Engineer: How does a nanobody grip a site where long, positively charged side chains sit among hydrophobic ones, mostly on loops? The target is an HNH endonuclease from Cyanophyceae, possibly a single domain of it.

Target sequence: MGRHPQVNQRVVLLLKRQKGICPFCRLFFRDRDLLEIDHIIPRSQGGLDEFKNLQLLHRHCHDAKSAKDSR

Starting nanobody: QVQLVESGGGSVQAGGSLRLSCAASGRTDDIYDMAWFRQAPGKERENVAVIRLLNGSTYYAESVKGRFTISRDNAKNTVYLQMNSLKPEDTAVYYCAAAVIYFPLATSPEDYDYWGQGTQVTVSS

Predicted complex (target, then binder):
Amino acid sequence: MGRHPQVNQRVVLLLKRQKGICPFCRLFFRDRDLLEIDHIIPRSQGGLDEFKNLQLLHRHCHDAKSAKDSR
Amino acid sequence: QVQLVESGGGSVQAGGSLRLSCAASGRTDDIYDMAWFRQAPGKERENVAVIRLLNGSTYYAESVKGRFTISRDNAKNTVYLQMNSLKPEDTAVYYCAAAVIYFPLATSPEDYDYWGQGTQVTVSS
């Protein structure tokens, strides 16, 4: 169960594509998890703002990935 | 919803070359990574090579670096494994695999959703 009253169309589609799994940590999203939409290839590295280049991560996984991307 | 069909396997003398092909069909737009794995008798299935379709980057197992090349034909949804300087240790059933979830490092069999039936490669000394 996600953030139903605040569901962005992208969030719903990403949850379906990812089978409810955060690809960074490989764990399922839980009802109260904080979620972030992330560019798989960062925009600073030429990544496009298109659905294929988006993923849904736990906020803490997103923070960890962002730190790695900026190195 | 994705079907994978390998071809190109066979028998070859050590030092020879083979080219494997993997044709993907069905919902191929859902694929993020394609890979080759292999399994020799009595051993676990191991990753040989990965091609990441989002940006074309590749990964190779250390045992095949410099000898094997993974490549793709976007127009045909086909992935290839060019195998040069083959050794008897390369003898195995080779499997094509496709992943529909992007993982940062997709080298485990568990990362892959669809599998072909496999093609035998036999390298004799």

Analyst: It has to cover isoleucine and proline while leaving arginine and lysine with water or polar partners. The target's R17 and Q18 are helical, Q55 is in a strand, and K19, I21, P23, R26, I40, I41, K52 and N53 lie in loops. Numbering runs sequentially along each chain, without an antibody scheme. Every structure and outcome here is a prediction, untested by experiment.

Engineer: What does the substitution I101S in the nanobody's CDR3 do?

Analyst: It is predicted to weaken binding. Isoleucine rests against the target's Q18, K19 and P23, whereas serine hydrogen-bonds to the backbone of R17. The binder's Y102 gains the target's Q55, but its P104 leaves F24. A small polar group probably cannot make up for the lost nonpolar surface. The starting design remains the parent sequence, the best so far and the basis for the next mutant.

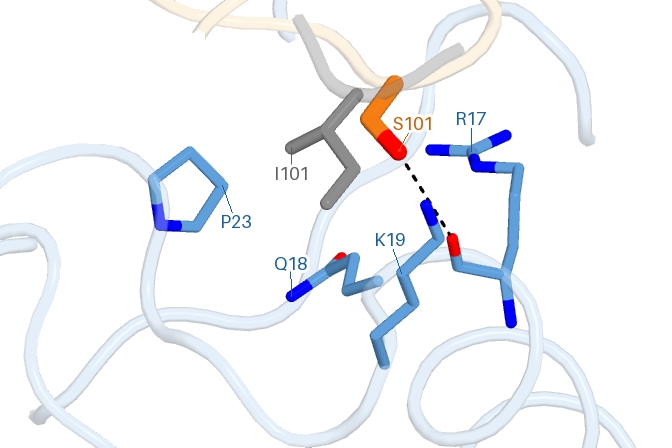
I101S, with the old side chain in gray, the new one in orange, and target residues R17, Q18, K19 and P23 in blue. Only one of the repeated predictions is pictured each time, with dashes for its possible hydrogen bonds; the discussion ignores those that don't recur across predictions.

Engineer: And S108R, in the same loop?

Analyst: This mutant is predicted to bind better, and it becomes the parent sequence. Serine has no lasting contact, while arginine reaches the target's R26 and lies against it. Their like charges should repel, although arginines can stack through their flat ends. Whether that contact causes the gain is uncertain.

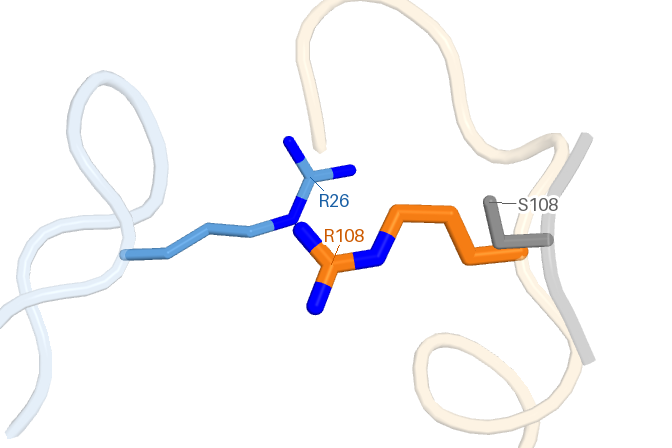
S108R beside the target's R26.

Engineer: What about V100L with E110A, both in CDR3?

Analyst: Predicted affinity stays about the same, so neither is kept. Valine and leucine both just graze the target's R17, and neither glutamate nor alanine at 110 holds a contact. Both positions seem peripheral.

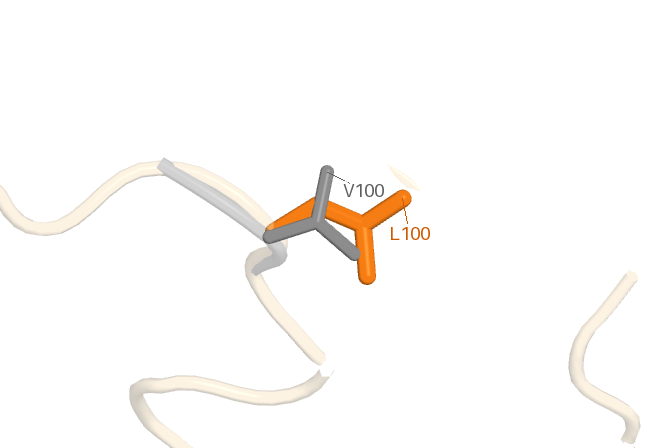
V100L, with no target residue near enough to draw.

Engineer: How does F103E with A106Y fare, again in CDR3?

Analyst: The pair is expected to reduce affinity sharply. In the parent sequence, F103 lies across the target's I21, P23 and R26, and A106 only brushes R26. The mutant has no reliable modelled pose. Putting a charge on a largely nonpolar patch could be costly, as could the bulk of tyrosine, but the effects cannot be separated. Both are dropped.

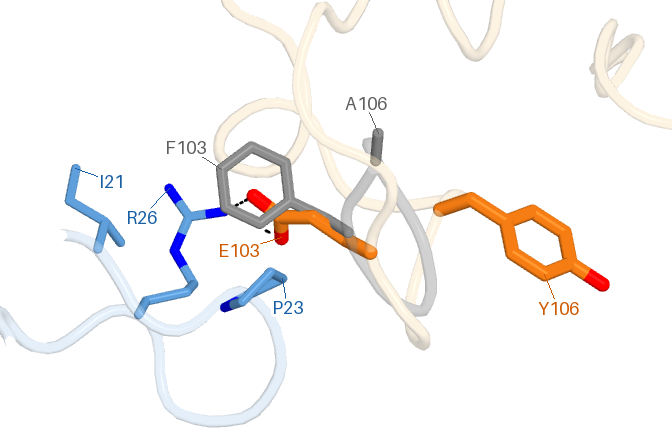
F103E and A106Y with the target's I21, P23 and R26.

Engineer: What does V100L do alone?

Analyst: It is predicted to bind about as well as the parent sequence, which stays in place. The larger side chain still only skims the target's R17, so its extra carbon seems to add little.

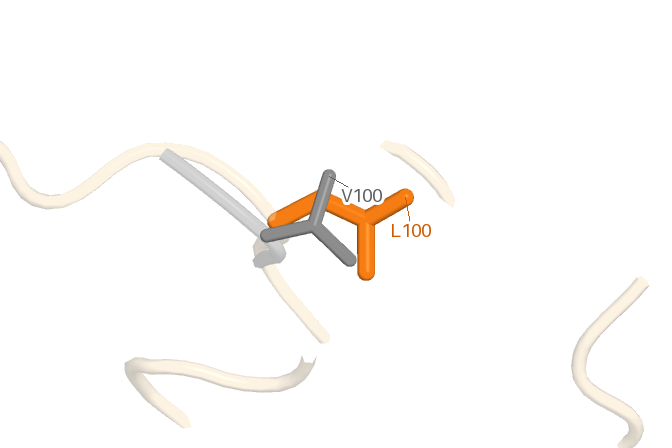
V100L, with no target residue within drawing range.

Engineer: Suppose D30G in CDR1 is combined with F103I.

Analyst: That mutant is predicted to bind far worse and is set aside. D30 has only a glancing contact with the target's K52, while F103 covers I21, P23 and R26. No dependable pose emerges afterwards. Glycine may loosen CDR1, or branched isoleucine may fit poorly where a flat ring sat.

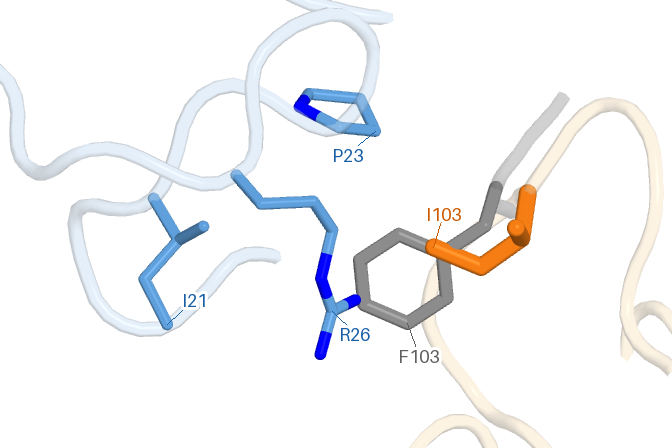
F103I with the target's I21, P23 and R26.

Engineer: And F103L by itself?

Analyst: It is predicted to weaken binding greatly, so phenylalanine stays. Leucine keeps the target's P23 and R26 but misses I21. The binder's I101 also loses P23, and its R108 loses R26. With the position now isolated, hydrophobicity alone looks insufficient. An aromatic face suits both proline and arginine, and may also support the surrounding loop.

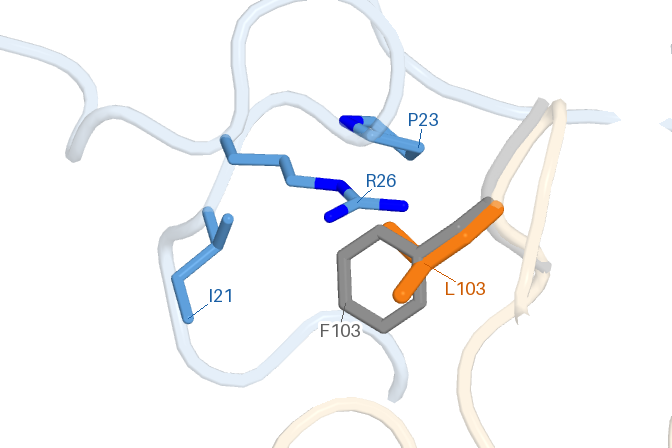
F103L with the target's I21, P23 and R26.

Engineer: What happens with D113Q, toward the end of CDR3?

Analyst: Little change in affinity is expected, and it is not carried forward. Aspartate forms a salt bridge with the target's K19, and glutamine finds no stable partner. Meanwhile, the binder's Y102 gains Q55, its P104 shifts from F24 to P23, and its I101 leaves P23. These shifts may compensate, or the bridge may be worth little, as is common for charge pairs exposed to water.

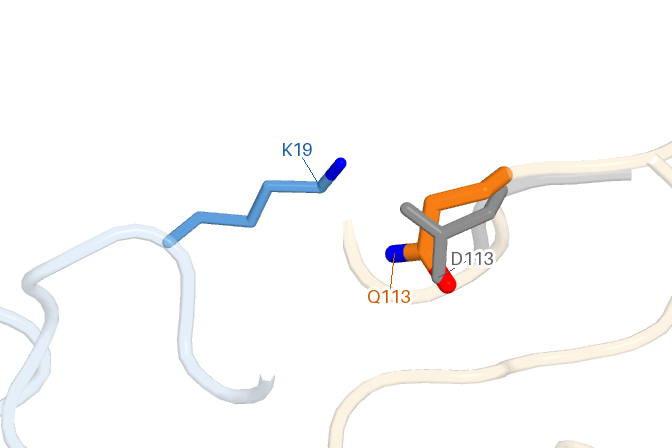
D113Q beside the target's K19.

Engineer: How about I101V together with R108D?

Analyst: Together they are predicted to bind much more weakly, and neither is retained. I101 lies against the target's Q18, K19 and P23, and R108 against R26, but the mutant cannot be placed with confidence. Valine offers less nonpolar surface, and aspartate is shorter than arginine and opposite in charge. Either could be responsible, but adding an acid opposite R26 evidently guarantees nothing.

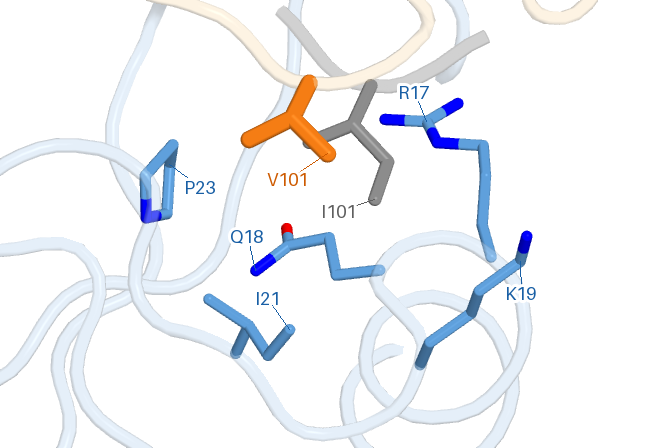
I101V with the target's R17, Q18, K19, I21 and P23.

Engineer: What does R52K in the binder's CDR2 do?

Analyst: It is expected to enhance affinity, and it joins the parent sequence. Neither arginine nor lysine here has a persistent contact with the target. Elsewhere, the binder's Y102 gains Q55, while its I101 loses P23 and its P104 loses F24. The effect may be indirect, and these contacts do not explain it.

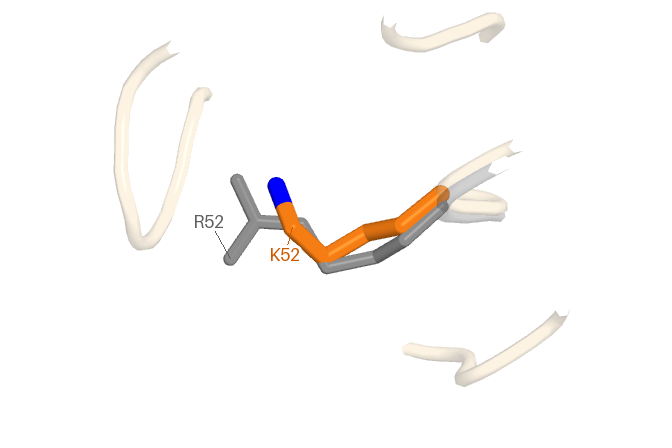
The binder's R52K, with no target residue close enough to show.

Engineer: And Y32R in CDR1 with F103P?

Analyst: This combination is predicted to bind far worse, so the parent sequence stands. Y32 hydrogen-bonds to the target's R17 and the backbone of its K52, and nestles against both residues. F103 covers P23 and R26. The mutant yields no trustworthy pose. Arginine would bring positive charge between basic residues, and proline would remove an aromatic ring and constrain the backbone, but their shares of the loss are unknown.

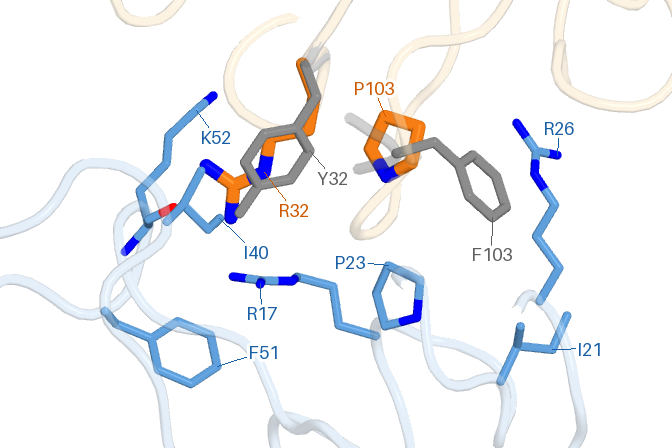
Y32R and F103P laid onto the earlier design's pose, with the target's R17, I21, P23, R26, I40, F51 and K52.

Engineer: What about R108K?

Analyst: It is predicted to leave binding essentially unchanged, and arginine is retained. Lysine gives up the contact with the target's R26 and makes no steady replacement. That argues against arginine stacking as the source of the earlier gain. Length or positive charge, which the two share, may matter more.

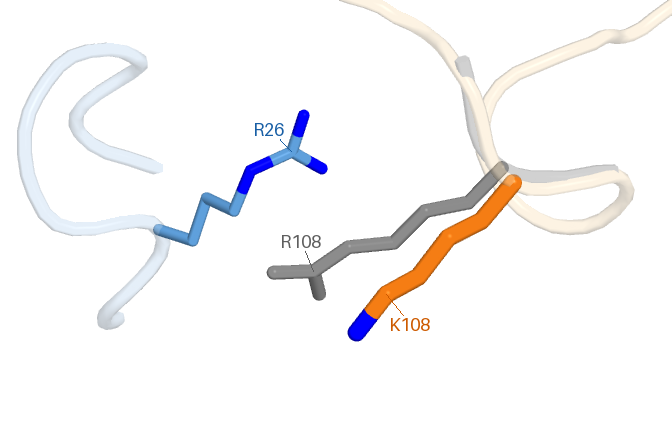
R108K near the target's R26.

Engineer: How does V100L behave alongside A106S?

Analyst: The mutant is predicted to bind more tightly, and both substitutions enter the parent sequence. Position 100 loses its faint contact with the target's R17, and serine at 106 grazes R26 just as alanine does, so the contacts offer no explanation. V100L alone was neutral, which hints at serine. However, that comparison preceded R52K, and A106S has not been assessed alone.

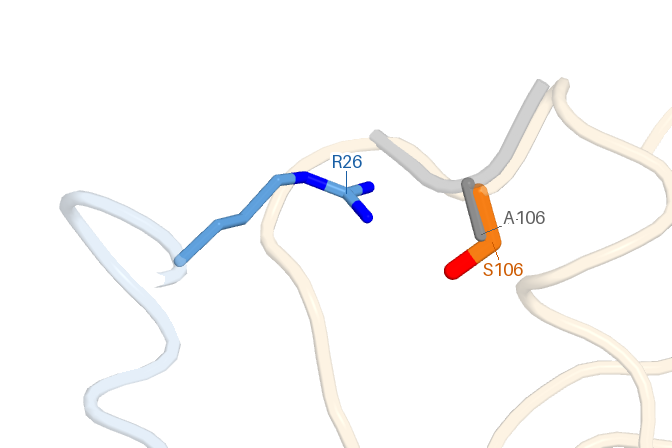
A106S near the target's R26.

Engineer: What is the effect of Y32Q in CDR1?

Analyst: It is expected to reduce affinity substantially and is discarded. Glutamine keeps the hydrogen bond to the backbone of the target's K52, but loses the bond to R17 and the close fit against both residues. The binder's I31 also loses its backbone bond to K52, and its Y102 leaves Q55, although its L54 gains N53. Tyrosine probably suits this spot because it combines a hydrogen-bonding tip with a ring that long basic side chains can lie along.

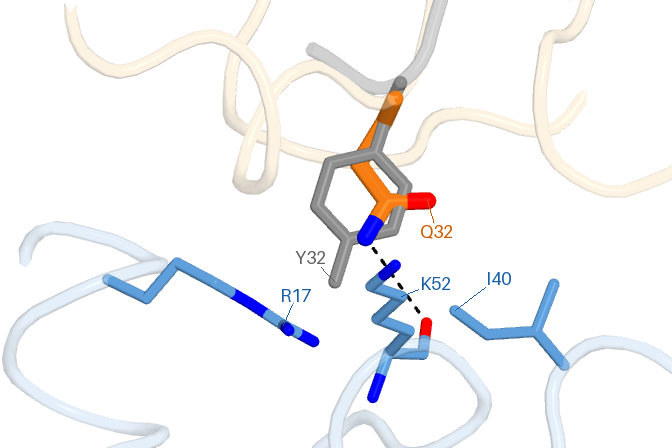
Y32Q with the target's R17, I40 and K52.

Engineer: And R108S, restoring the starting residue?

Analyst: The reversion is predicted to bind much worse, so R108 stays. Serine loses touch with the target's R26, and the binder's I101 loses Q18. Since lysine is tolerated without touching R26, that missing contact is an incomplete explanation. A long, basic side chain may instead help organize CDR3, which carries several acidic residues, though that is only an inference.

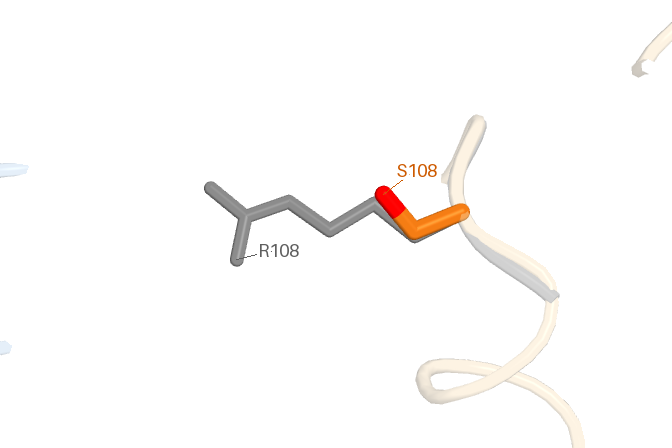
R108S, with the old binder laid onto the new pose and no target residue near enough to draw.

Engineer: What about I31E in CDR1 with I101Q?

Analyst: They are predicted to weaken binding severely, and both are left out. I31 bonds through its backbone to the target's K52, and I101 rests against Q18 and K19. No convincing pose is found for the mutant. Glutamate could in principle keep a backbone bond, but might disturb the loop. A polar residue at 101 echoes the loss with I101S, though neither substitution is isolated here.

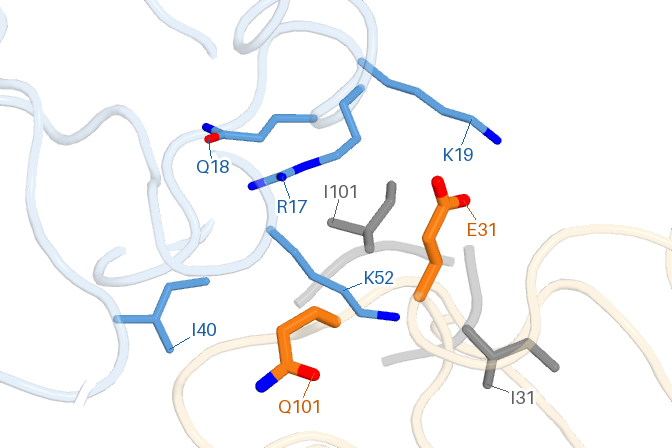
I101Q and I31E laid onto the earlier design's pose, with the target's R17, Q18, K19, I40 and K52.

Engineer: How does L54W in CDR2 fare?

Analyst: It is predicted to bind far more weakly, and leucine is kept. Tryptophan meets the same target residues, I40, I41 and K52, while the binder's neighboring N55 loses I41. The larger ring gains no new partner and may push the loop out of position.

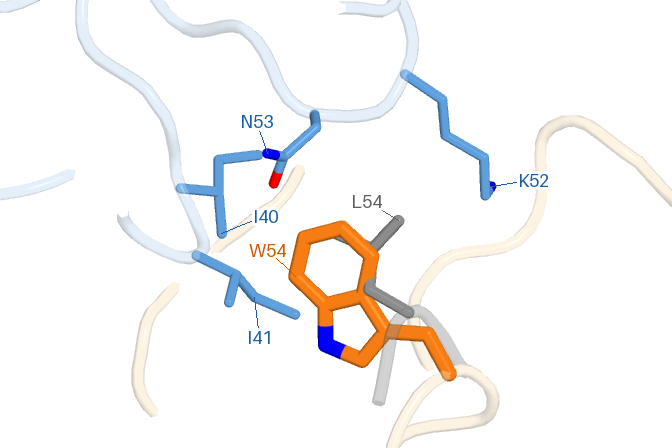
L54W with the target's I40, I41, K52 and N53.

Engineer: Which design comes out best overall?

Analyst: The one carrying R52K, V100L, A106S and S108R. It is predicted to bind far better than the start, with moderate confidence in the modelled interface.

Final nanobody: QVQLVESGGGSVQAGGSLRLSCAASGRTDDIYDMAWFRQAPGKERENVAVIKLLNGSTYYAESVKGRFTISRDNAKNTVYLQMNSLKPEDTAVYYCAAALIYFPLSTRPEDYDYWGQGTQVTVSS

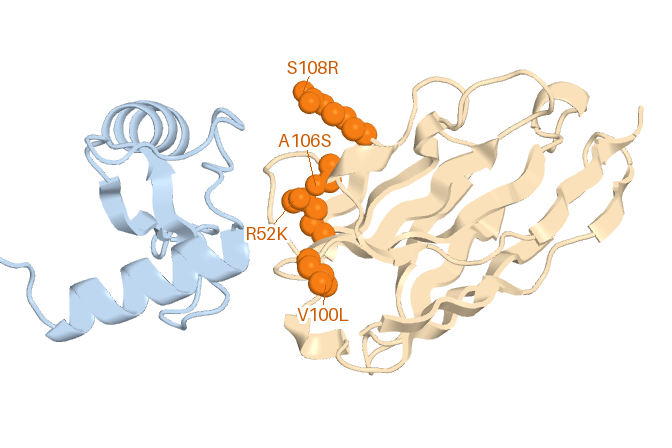
The whole final complex, with the target in pale blue, the binder in pale orange, and side chains that differ from the start as orange spheres.

Engineer: What does this target want from a binder?

Analyst: The predictions favor aromatic rings against its basic side chains: tyrosine at binder position 32 for the target's R17 and K52, and phenylalanine at 103 for P23 and R26. They favor moderately sized aliphatic residues beside these, with isoleucine at 101 against Q18 and K19, and leucine at 54 against I40, I41 and K52. Position 108 does best with a long, basic residue, either arginine or lysine.

The modelled interface also uses backbone hydrogen bonds from the binder's D29 and I31 to the target's K52, and from L105 to R26. The binder's N55 meets I41, its Y102 meets I40 and Q55, and its D111 pairs with R26, though none of these was varied. The salt bridge from D113 to the target's K19 appears dispensable. Lysine at binder position 52, and leucine at 100 together with serine at 106, are favored for reasons the contacts leave open.

The predictions argue against giving up the ring at 32 or 103, placing a small polar residue at 101 or 108, enlarging 54 to tryptophan, or assuming that a basic surface will reward added acids.